# Nanobody variants against bacterial ribosomal protein uS15

The site on bacterial small ribosomal subunit protein uS15 is a largely helical surface where arginines lie among leucines, isoleucines and a valine. A binder must therefore accommodate positive charge and nonpolar side chains at close quarters. All structures and outcomes here come from computational prediction, not from experiment.

Target sequence: MALEKEEKSQIINNYQLHETDTGSPEVQVALLTERINQLIEHLRVHIHDHHSRRGLLKLVGRRRRLLNYLQSKDRERYRKVINSLGLRR

Starting nanobody: QVQLAESGGGLVQPGGSLRLSCSASGGISDILEMGWYRQAPGKQRELVASIINLSRPLTNYADSVKGRFTISRDNVEKRVYLEMNNLKPEDTAVYYCNAEDDEDNYWGQGTQVTVSS

Folding the sequences together gives this model.
């Protein structure tokens, strides 16, 4: 499932470093996390949806790479986003 | 580069149990999903069970094995297990370990499970 336009705008507002920041690692991770959570819930009901399963793996991989990048660049920003999203890993 | 090694197959009587194990090696820090498929003679390879190890693991089971098989994963050692209980003759197949990252799909060489009286 894709995010609704309103949901996407809320996530961008919550994780912006400033009003023009729609592409920061934090914003991208937050958007990916919401999409990942929606796909997980979809797949709990639609367990044979191979297309959505592949999509989930792609999003998880992308989020992992962004988090690794953020951790290497700024550990405090990394910790803040991990805590805010409940990722704890 | 990723290599998968299965173990635990064998011959058992109906109603018996087996535990399959699969370890992954070689550049595997990005493996996101692991699981088991099986292929009986003359049939297509089919999913048995899979697990995506996120903070909330997502498991998937074929209907024919629900309640009898359990998949689990040890991410520290990159190992996946399949506990198979109450085995039936129709479970006879070669069981393949599978691993996926977001780009590629990796397969083991398979381990034979035979359920026969």

Numbering runs sequentially along each chain, without an antibody scheme. Mutations are always in the binder, and each variant is built on and compared with the working design, the best so far.

## 1. Position 52

The first variant has tyrosine in place of Ile52, a CDR2 residue resting against target Leu57. Predicted binding is much stronger, and this becomes the working design. Tyr52 lies on target Leu56, and binder Glu103 gains a salt bridge to target Arg65, although binder Arg56 loses one to target Glu41. The broad ring probably covers the nonpolar surface better.

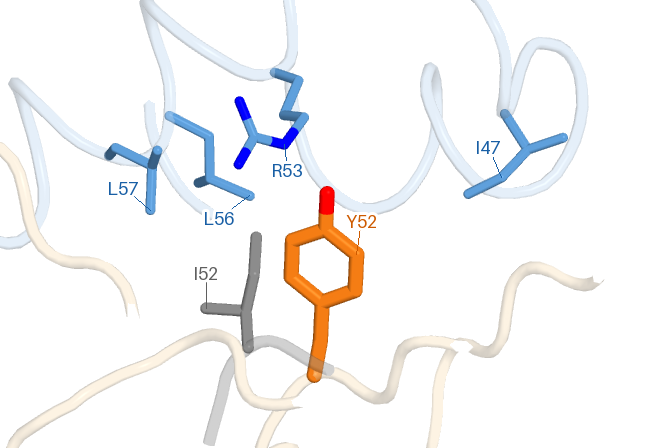
Tyrosine (orange) in place of Ile52 (gray), with target Ile47, Arg53, Leu56 and Leu57 (blue). In every panel, a dashed line is a polar contact in that particular model; some don't hold up in repeat predictions, and the text doesn't count them.

## 2. Position 101

In CDR3, tryptophan goes in place of Asp101, which only grazes target Arg64. The variant ranks far lower, with no reliable binding pose. So faint a contact explains little, though added bulk or lost negative charge may matter.

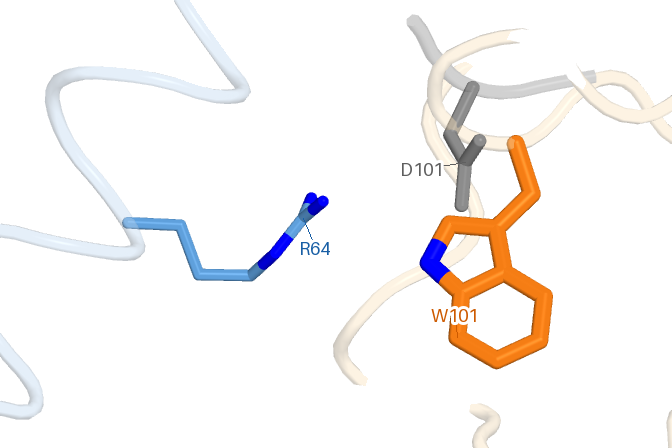
Tryptophan in place of Asp101, with target Arg64.

## 3. Position 32

Lysine is tried in place of Leu32, the CDR1 residue that sits against target Leu56, Leu57 and Val60. This is predicted to destabilize the complex severely, and the binder's placement becomes uncertain. A positive charge probably suits neither this hydrophobic patch nor the surrounding arginines.

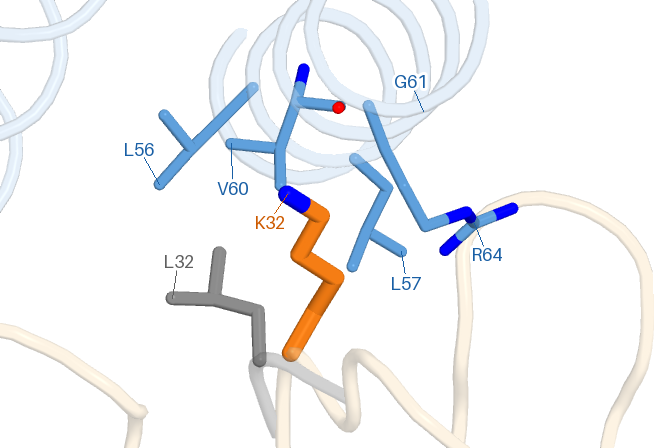
Lysine in place of Leu32, overlaid on the earlier pose, with target Leu56, Leu57 and Val60.

## 4. Positions 54 and 102

This variant combines asparagine in place of Leu54 with glutamate in place of Asp102. In CDR2, Leu54 contacts target Ile40; in CDR3, Asp102 lies against target Lys58 and forms salt bridges with Arg64 and Arg65. Predicted binding is far weaker, and no dependable pose emerges. Either lost hydrophobic contact or the acid's longer reach could be responsible.

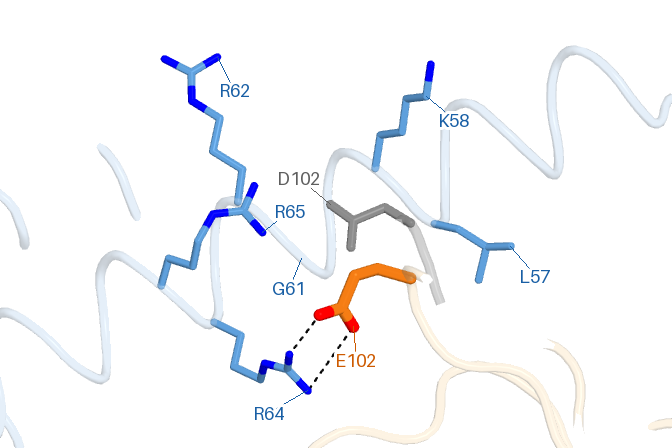
Glutamate in place of Asp102, with target Lys58, Arg64 and Arg65.

## 5. Position 102

Glutamine in place of Asp102 is tested alone, at the position that pairs with target Arg64 and Arg65. The variant is expected to be a much weaker binder and has no well-defined pose. A neutral amide cannot form salt bridges, which suggests that the charge matters, although glutamine is also longer.

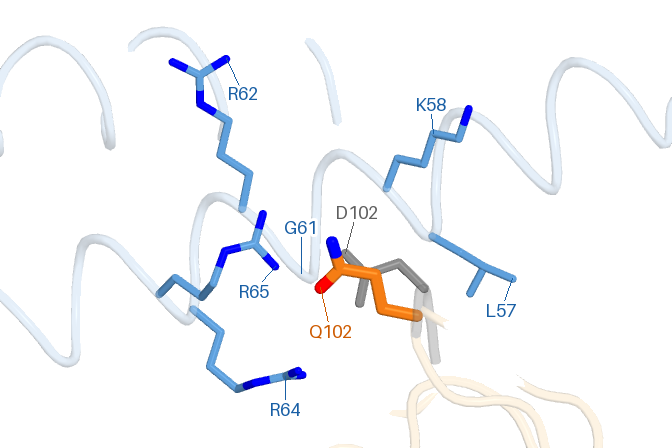
Glutamine in place of Asp102, with target Lys58, Arg64 and Arg65.

## 6. Positions 55 and 102

Glutamine in place of the arginine-paired Asp102 now comes with glutamate in place of Ser55, a CDR2 residue without a consistent target contact. The variant ranks lower. In a shifted pose, Gln102 only brushes the target, while Glu55 forms a salt bridge with target Arg63 and contacts Leu87. The loss is smaller than with Gln102 alone, so Glu55 appears to compensate in part.

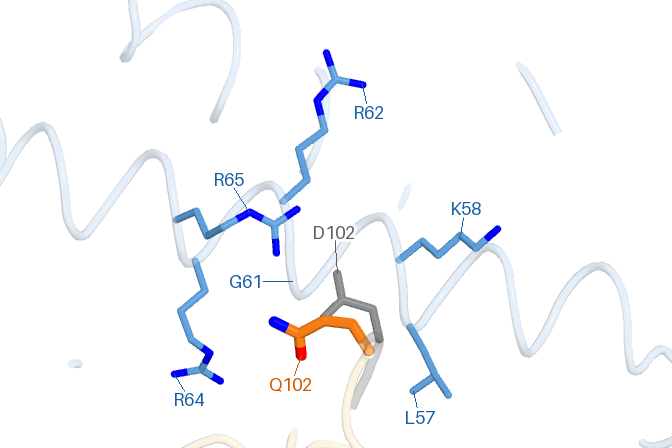
Glutamine in place of Asp102, with target Leu57, Lys58, Gly61 and Arg65.

## 7. Positions 54 and 102

Tyrosine in place of Leu54 accompanies asparagine in place of Asp102, altering the contacts with target Ile40 and with Lys58, Arg64 and Arg65. The pair is predicted to destabilize the complex greatly, leaving the pose unresolved. Asparagine keeps aspartate's size without its charge, but crowding by the tyrosine could also account for the result.

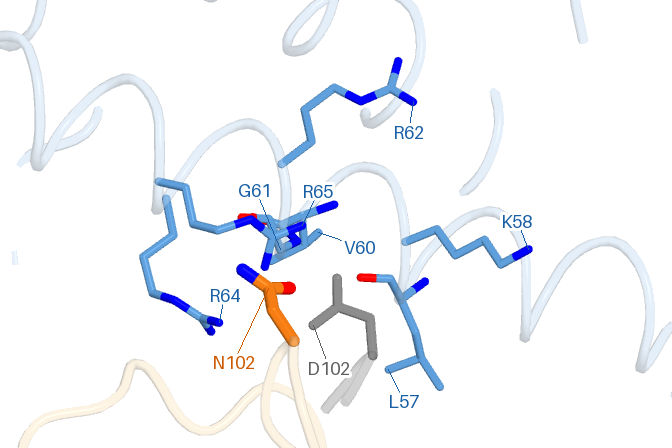
Asparagine in place of Asp102, overlaid on the earlier pose, with target Lys58, Arg64 and Arg65.

## 8. Positions 55 and 105

Glutamate in place of Ser55 is paired with phenylalanine in place of Asn105 in CDR3. Neither original residue touches the target consistently. Predicted binding is stronger, and both mutations enter the working design.

Glu55 again engages target Arg63 and Leu87, whereas Phe105 merely skims Arg53. The pose shifts: binder Tyr52 moves onto target Arg53 and Leu57, and binder Asp30 gains a salt bridge to target Arg64 while Glu33 loses one to Arg53. Glu55 is the likelier contributor, given variant 6, but is not isolated here.

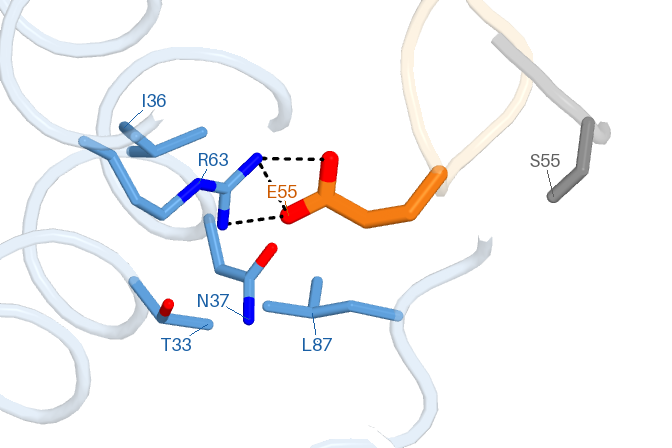
Glutamate in place of Ser55, with the old binder overlaid on the new pose, beside target Arg63 and Leu87.

## 9. Positions 58 and 100

The mutations are isoleucine in place of Leu58, which rests on target Leu43 and Arg44, and leucine in place of Glu100, which forms a salt bridge with target Arg53 and touches Leu57. The variant ranks much lower and cannot be placed with confidence. Losing the salt bridge is a plausible cause, though isoleucine's different branching may contribute.

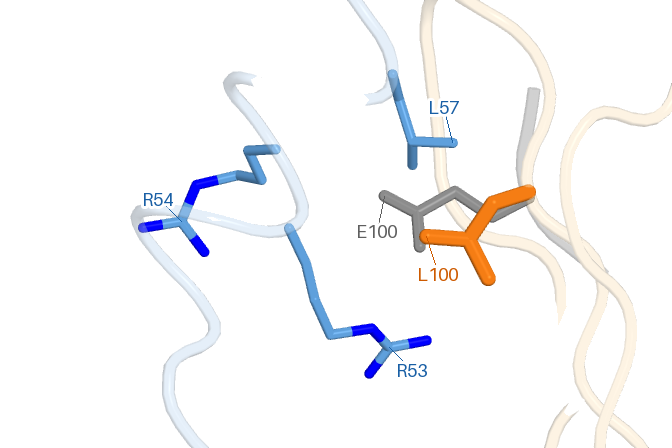
Leucine in place of Glu100, with target Arg53, Arg54 and Leu57.

## 10. Position 53

Histidine goes in place of Asn53, a CDR2 residue with no persistent target contact. Predicted binding is much weaker. His53 makes only glancing contact with target Arg64, and binder Glu33 even regains its salt bridge to target Arg53. The contacts do not explain the loss.

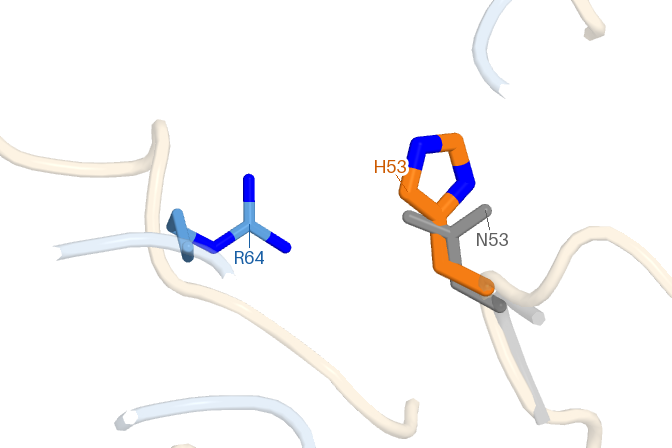
Histidine in place of Asn53, with target Arg64.

## 11. Positions 33 and 105

This variant carries histidine in place of Glu33 in CDR1 and glutamate in place of Phe105. The old residues only graze target Leu57 and Arg53, respectively. The pair is predicted to stabilize the complex and joins the working design.

His33 lies against target Arg53, while Glu105 hydrogen-bonds to target His50 and forms a salt bridge with Arg54. In the binder's framework, Tyr37 gains a hydrogen bond to target Arg53 and Leu47 meets target Ile47; binder Tyr52 also regains target Leu56. An acid plausibly suits this basic region, but neither mutation can be credited alone.

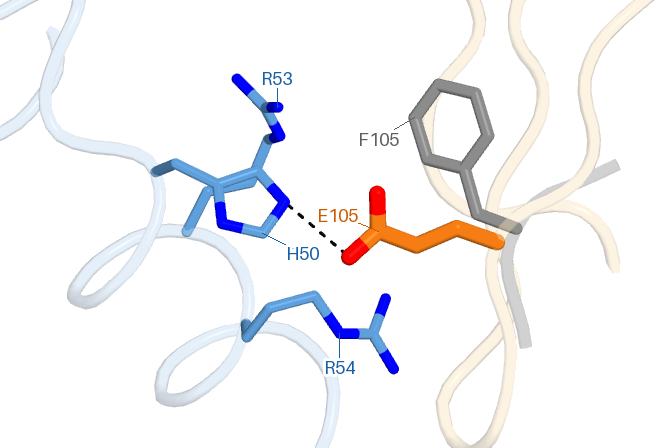
Glutamate in place of Phe105, with target His50, Arg53 and Arg54.

## 12. Positions 52 and 54

Tryptophan in place of Tyr52, which covers target Arg53, Leu56 and Leu57, is combined with isoleucine in place of Leu54, beside target Ile40. A weaker binder is expected. Both new residues keep those partners, and Ile54 adds target Val60, but the contacts of binder Tyr37 and Leu47 disappear, as does Glu105's hydrogen bond to target His50. The altered shapes may disturb the fit elsewhere.

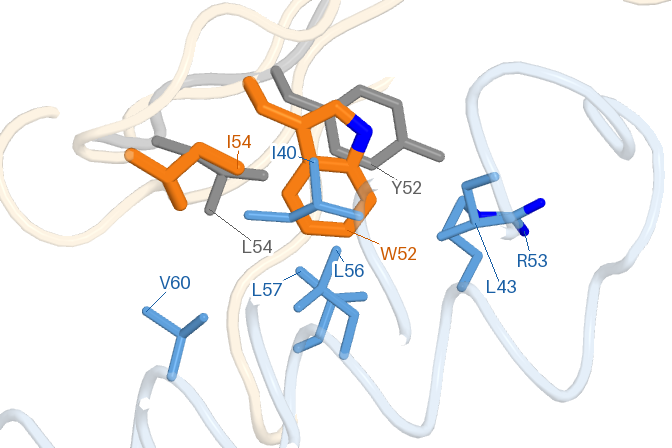
Tryptophan in place of Tyr52 and isoleucine in place of Leu54, with target Ile40, Arg53, Leu56, Leu57 and Val60.

## 13. Positions 52 and 101

Glycine in place of Tyr52 comes with glutamine in place of Asp101. The tyrosine spans target Arg53, Leu56 and Leu57, and the aspartate now has a backbone hydrogen bond with target Arg54. The variant ranks far lower, without a credible pose. Removing the ring probably leaves a gap, though the lost acid may also count.

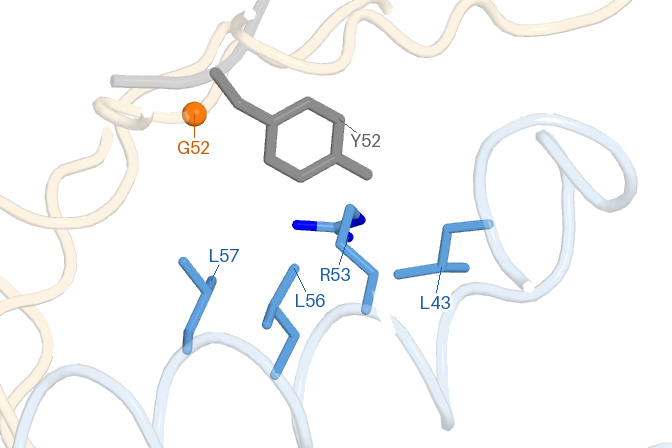
Glycine in place of Tyr52, with target Arg53, Leu56 and Leu57.

## 14. Position 52

Asparagine in place of Tyr52 is the sole mutation, again facing target Arg53, Leu56 and Leu57. Predicted binding is weaker. Asn52 holds no stable contact, and binder Pro57 loses its backbone hydrogen bond to target Arg44. Asparagine is probably too short and polar to cover the leucines.

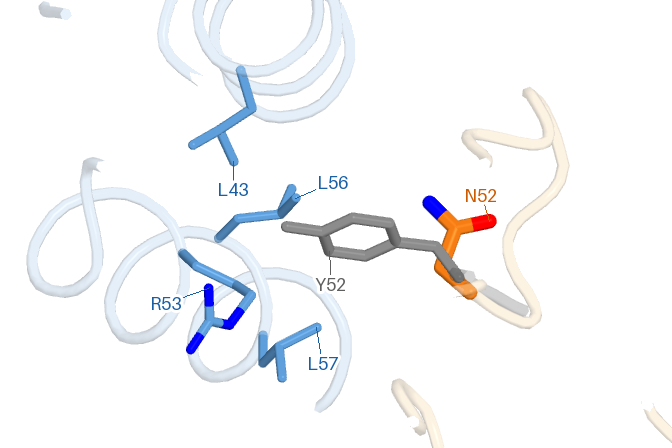
Asparagine in place of Tyr52, with target Arg53, Leu56 and Leu57.

## 15. Position 54

Valine goes in place of Leu54, the partner of target Ile40. Predicted binding is essentially unchanged, and the working design keeps leucine. Val54 still reaches Ile40, and binder Tyr52 adds target Leu43. A smaller aliphatic side chain appears sufficient here.

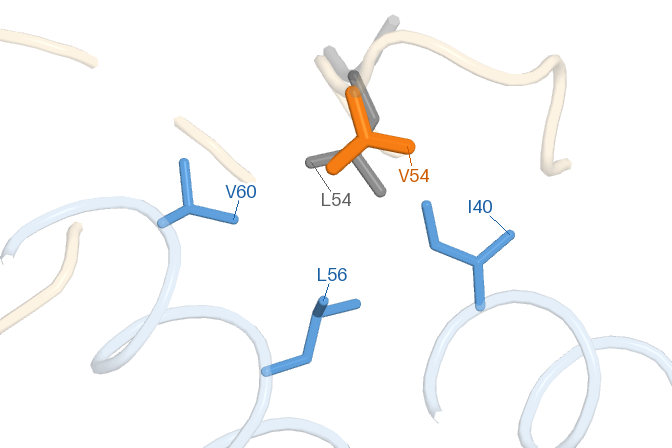
Valine in place of Leu54, with target Ile40, Leu56 and Val60.

## 16. Positions 33 and 52

The variant has arginine in place of His33 and lysine in place of Tyr52. Both old residues lie against target Arg53, and the tyrosine also covers Leu56 and Leu57. It is expected to be a far weaker binder. Arg33 brings positive charge close to target Arg53, Lys52 touches Arg53 and Leu56 but misses Leu57, and the framework contacts of binder Tyr37 and Leu47 are lost. Repulsion and poorer packing are both plausible causes.

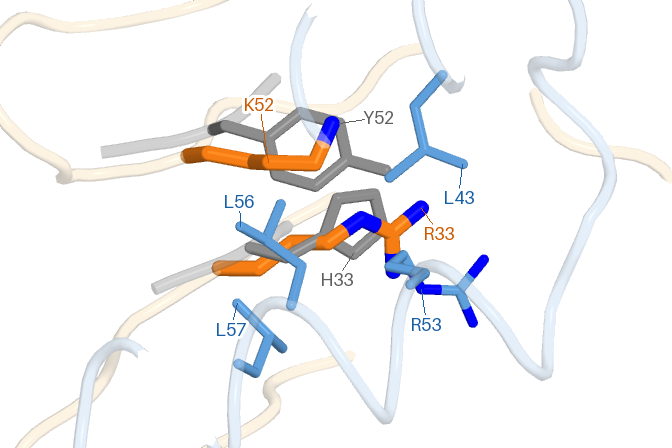
Arginine in place of His33 and lysine in place of Tyr52, with target Arg53, Leu56 and Leu57.

## 17. Position 52

Isoleucine in place of Tyr52 restores the starting residue opposite target Arg53, Leu56 and Leu57. The variant ranks lower. Of these partners Ile52 keeps only Arg53, and binder Glu100 and Glu105 lose packing against target Arg53 and Arg54, respectively. As in variant 1, hydrophobicity alone seems insufficient without the ring's reach.

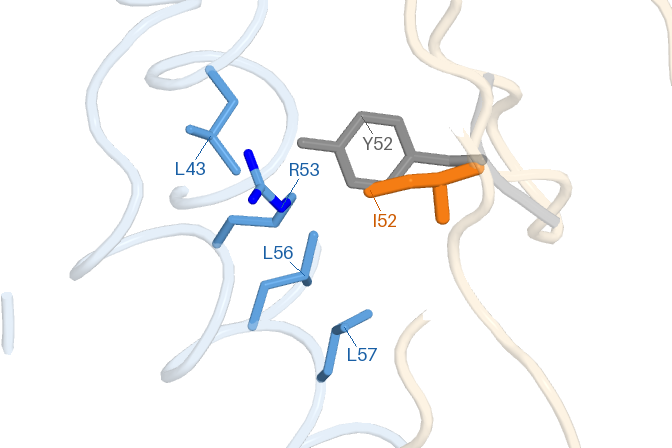
Isoleucine in place of Tyr52, with target Arg53, Leu56 and Leu57.

## The final design

Variant 11 is the best overall, differing from the start by His33, Tyr52, Glu55 and Glu105. Its predicted binding is far stronger than that of the starting nanobody, and its interface is modelled with confidence.

Final sequence: QVQLAESGGGLVQPGGSLRLSCSASGGISDILHMGWYRQAPGKQRELVASIYNLERPLTNYADSVKGRFTISRDNVEKRVYLEMNNLKPEDTAVYYCNAEDDEDEYWGQGTQVTVSS

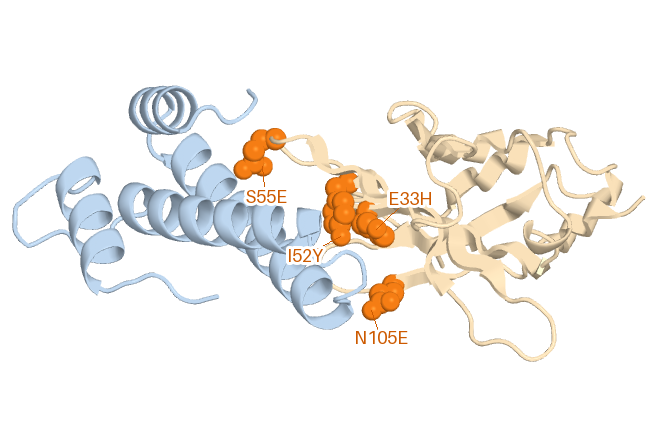
The final complex, with the target pale blue, the binder pale orange and the mutated side chains as orange spheres.

## What this target wants from a binder

The predictions favor a hydrophobic center bordered by acids. Binder Tyr52 spans target Arg53, Leu56 and Leu57, and Leu32 covers target Leu57 and Val60. Binder position 54 takes leucine or valine against target Ile40, with Leu58 alongside on target Ile40, Leu43 and Arg44.

Among the binder's acids, Asp102, paired with target Arg64 and Arg65, has the clearest support. Glu55 meets target Arg63, Glu100 meets Arg53 and Arg54, and Glu105 meets His50 and Arg54, although these positions were only changed alongside others. Binder Asp30, which pairs with target Arg64, is untested.

The predictions disfavor lysine at binder position 32, new positive charges beside target Arg53, glutamine at binder position 102 and smaller side chains at 52. They also favor retaining binder Asn53 and Asp101, where larger rings rank far lower even though the original residues hardly touch the target at the point of mutation.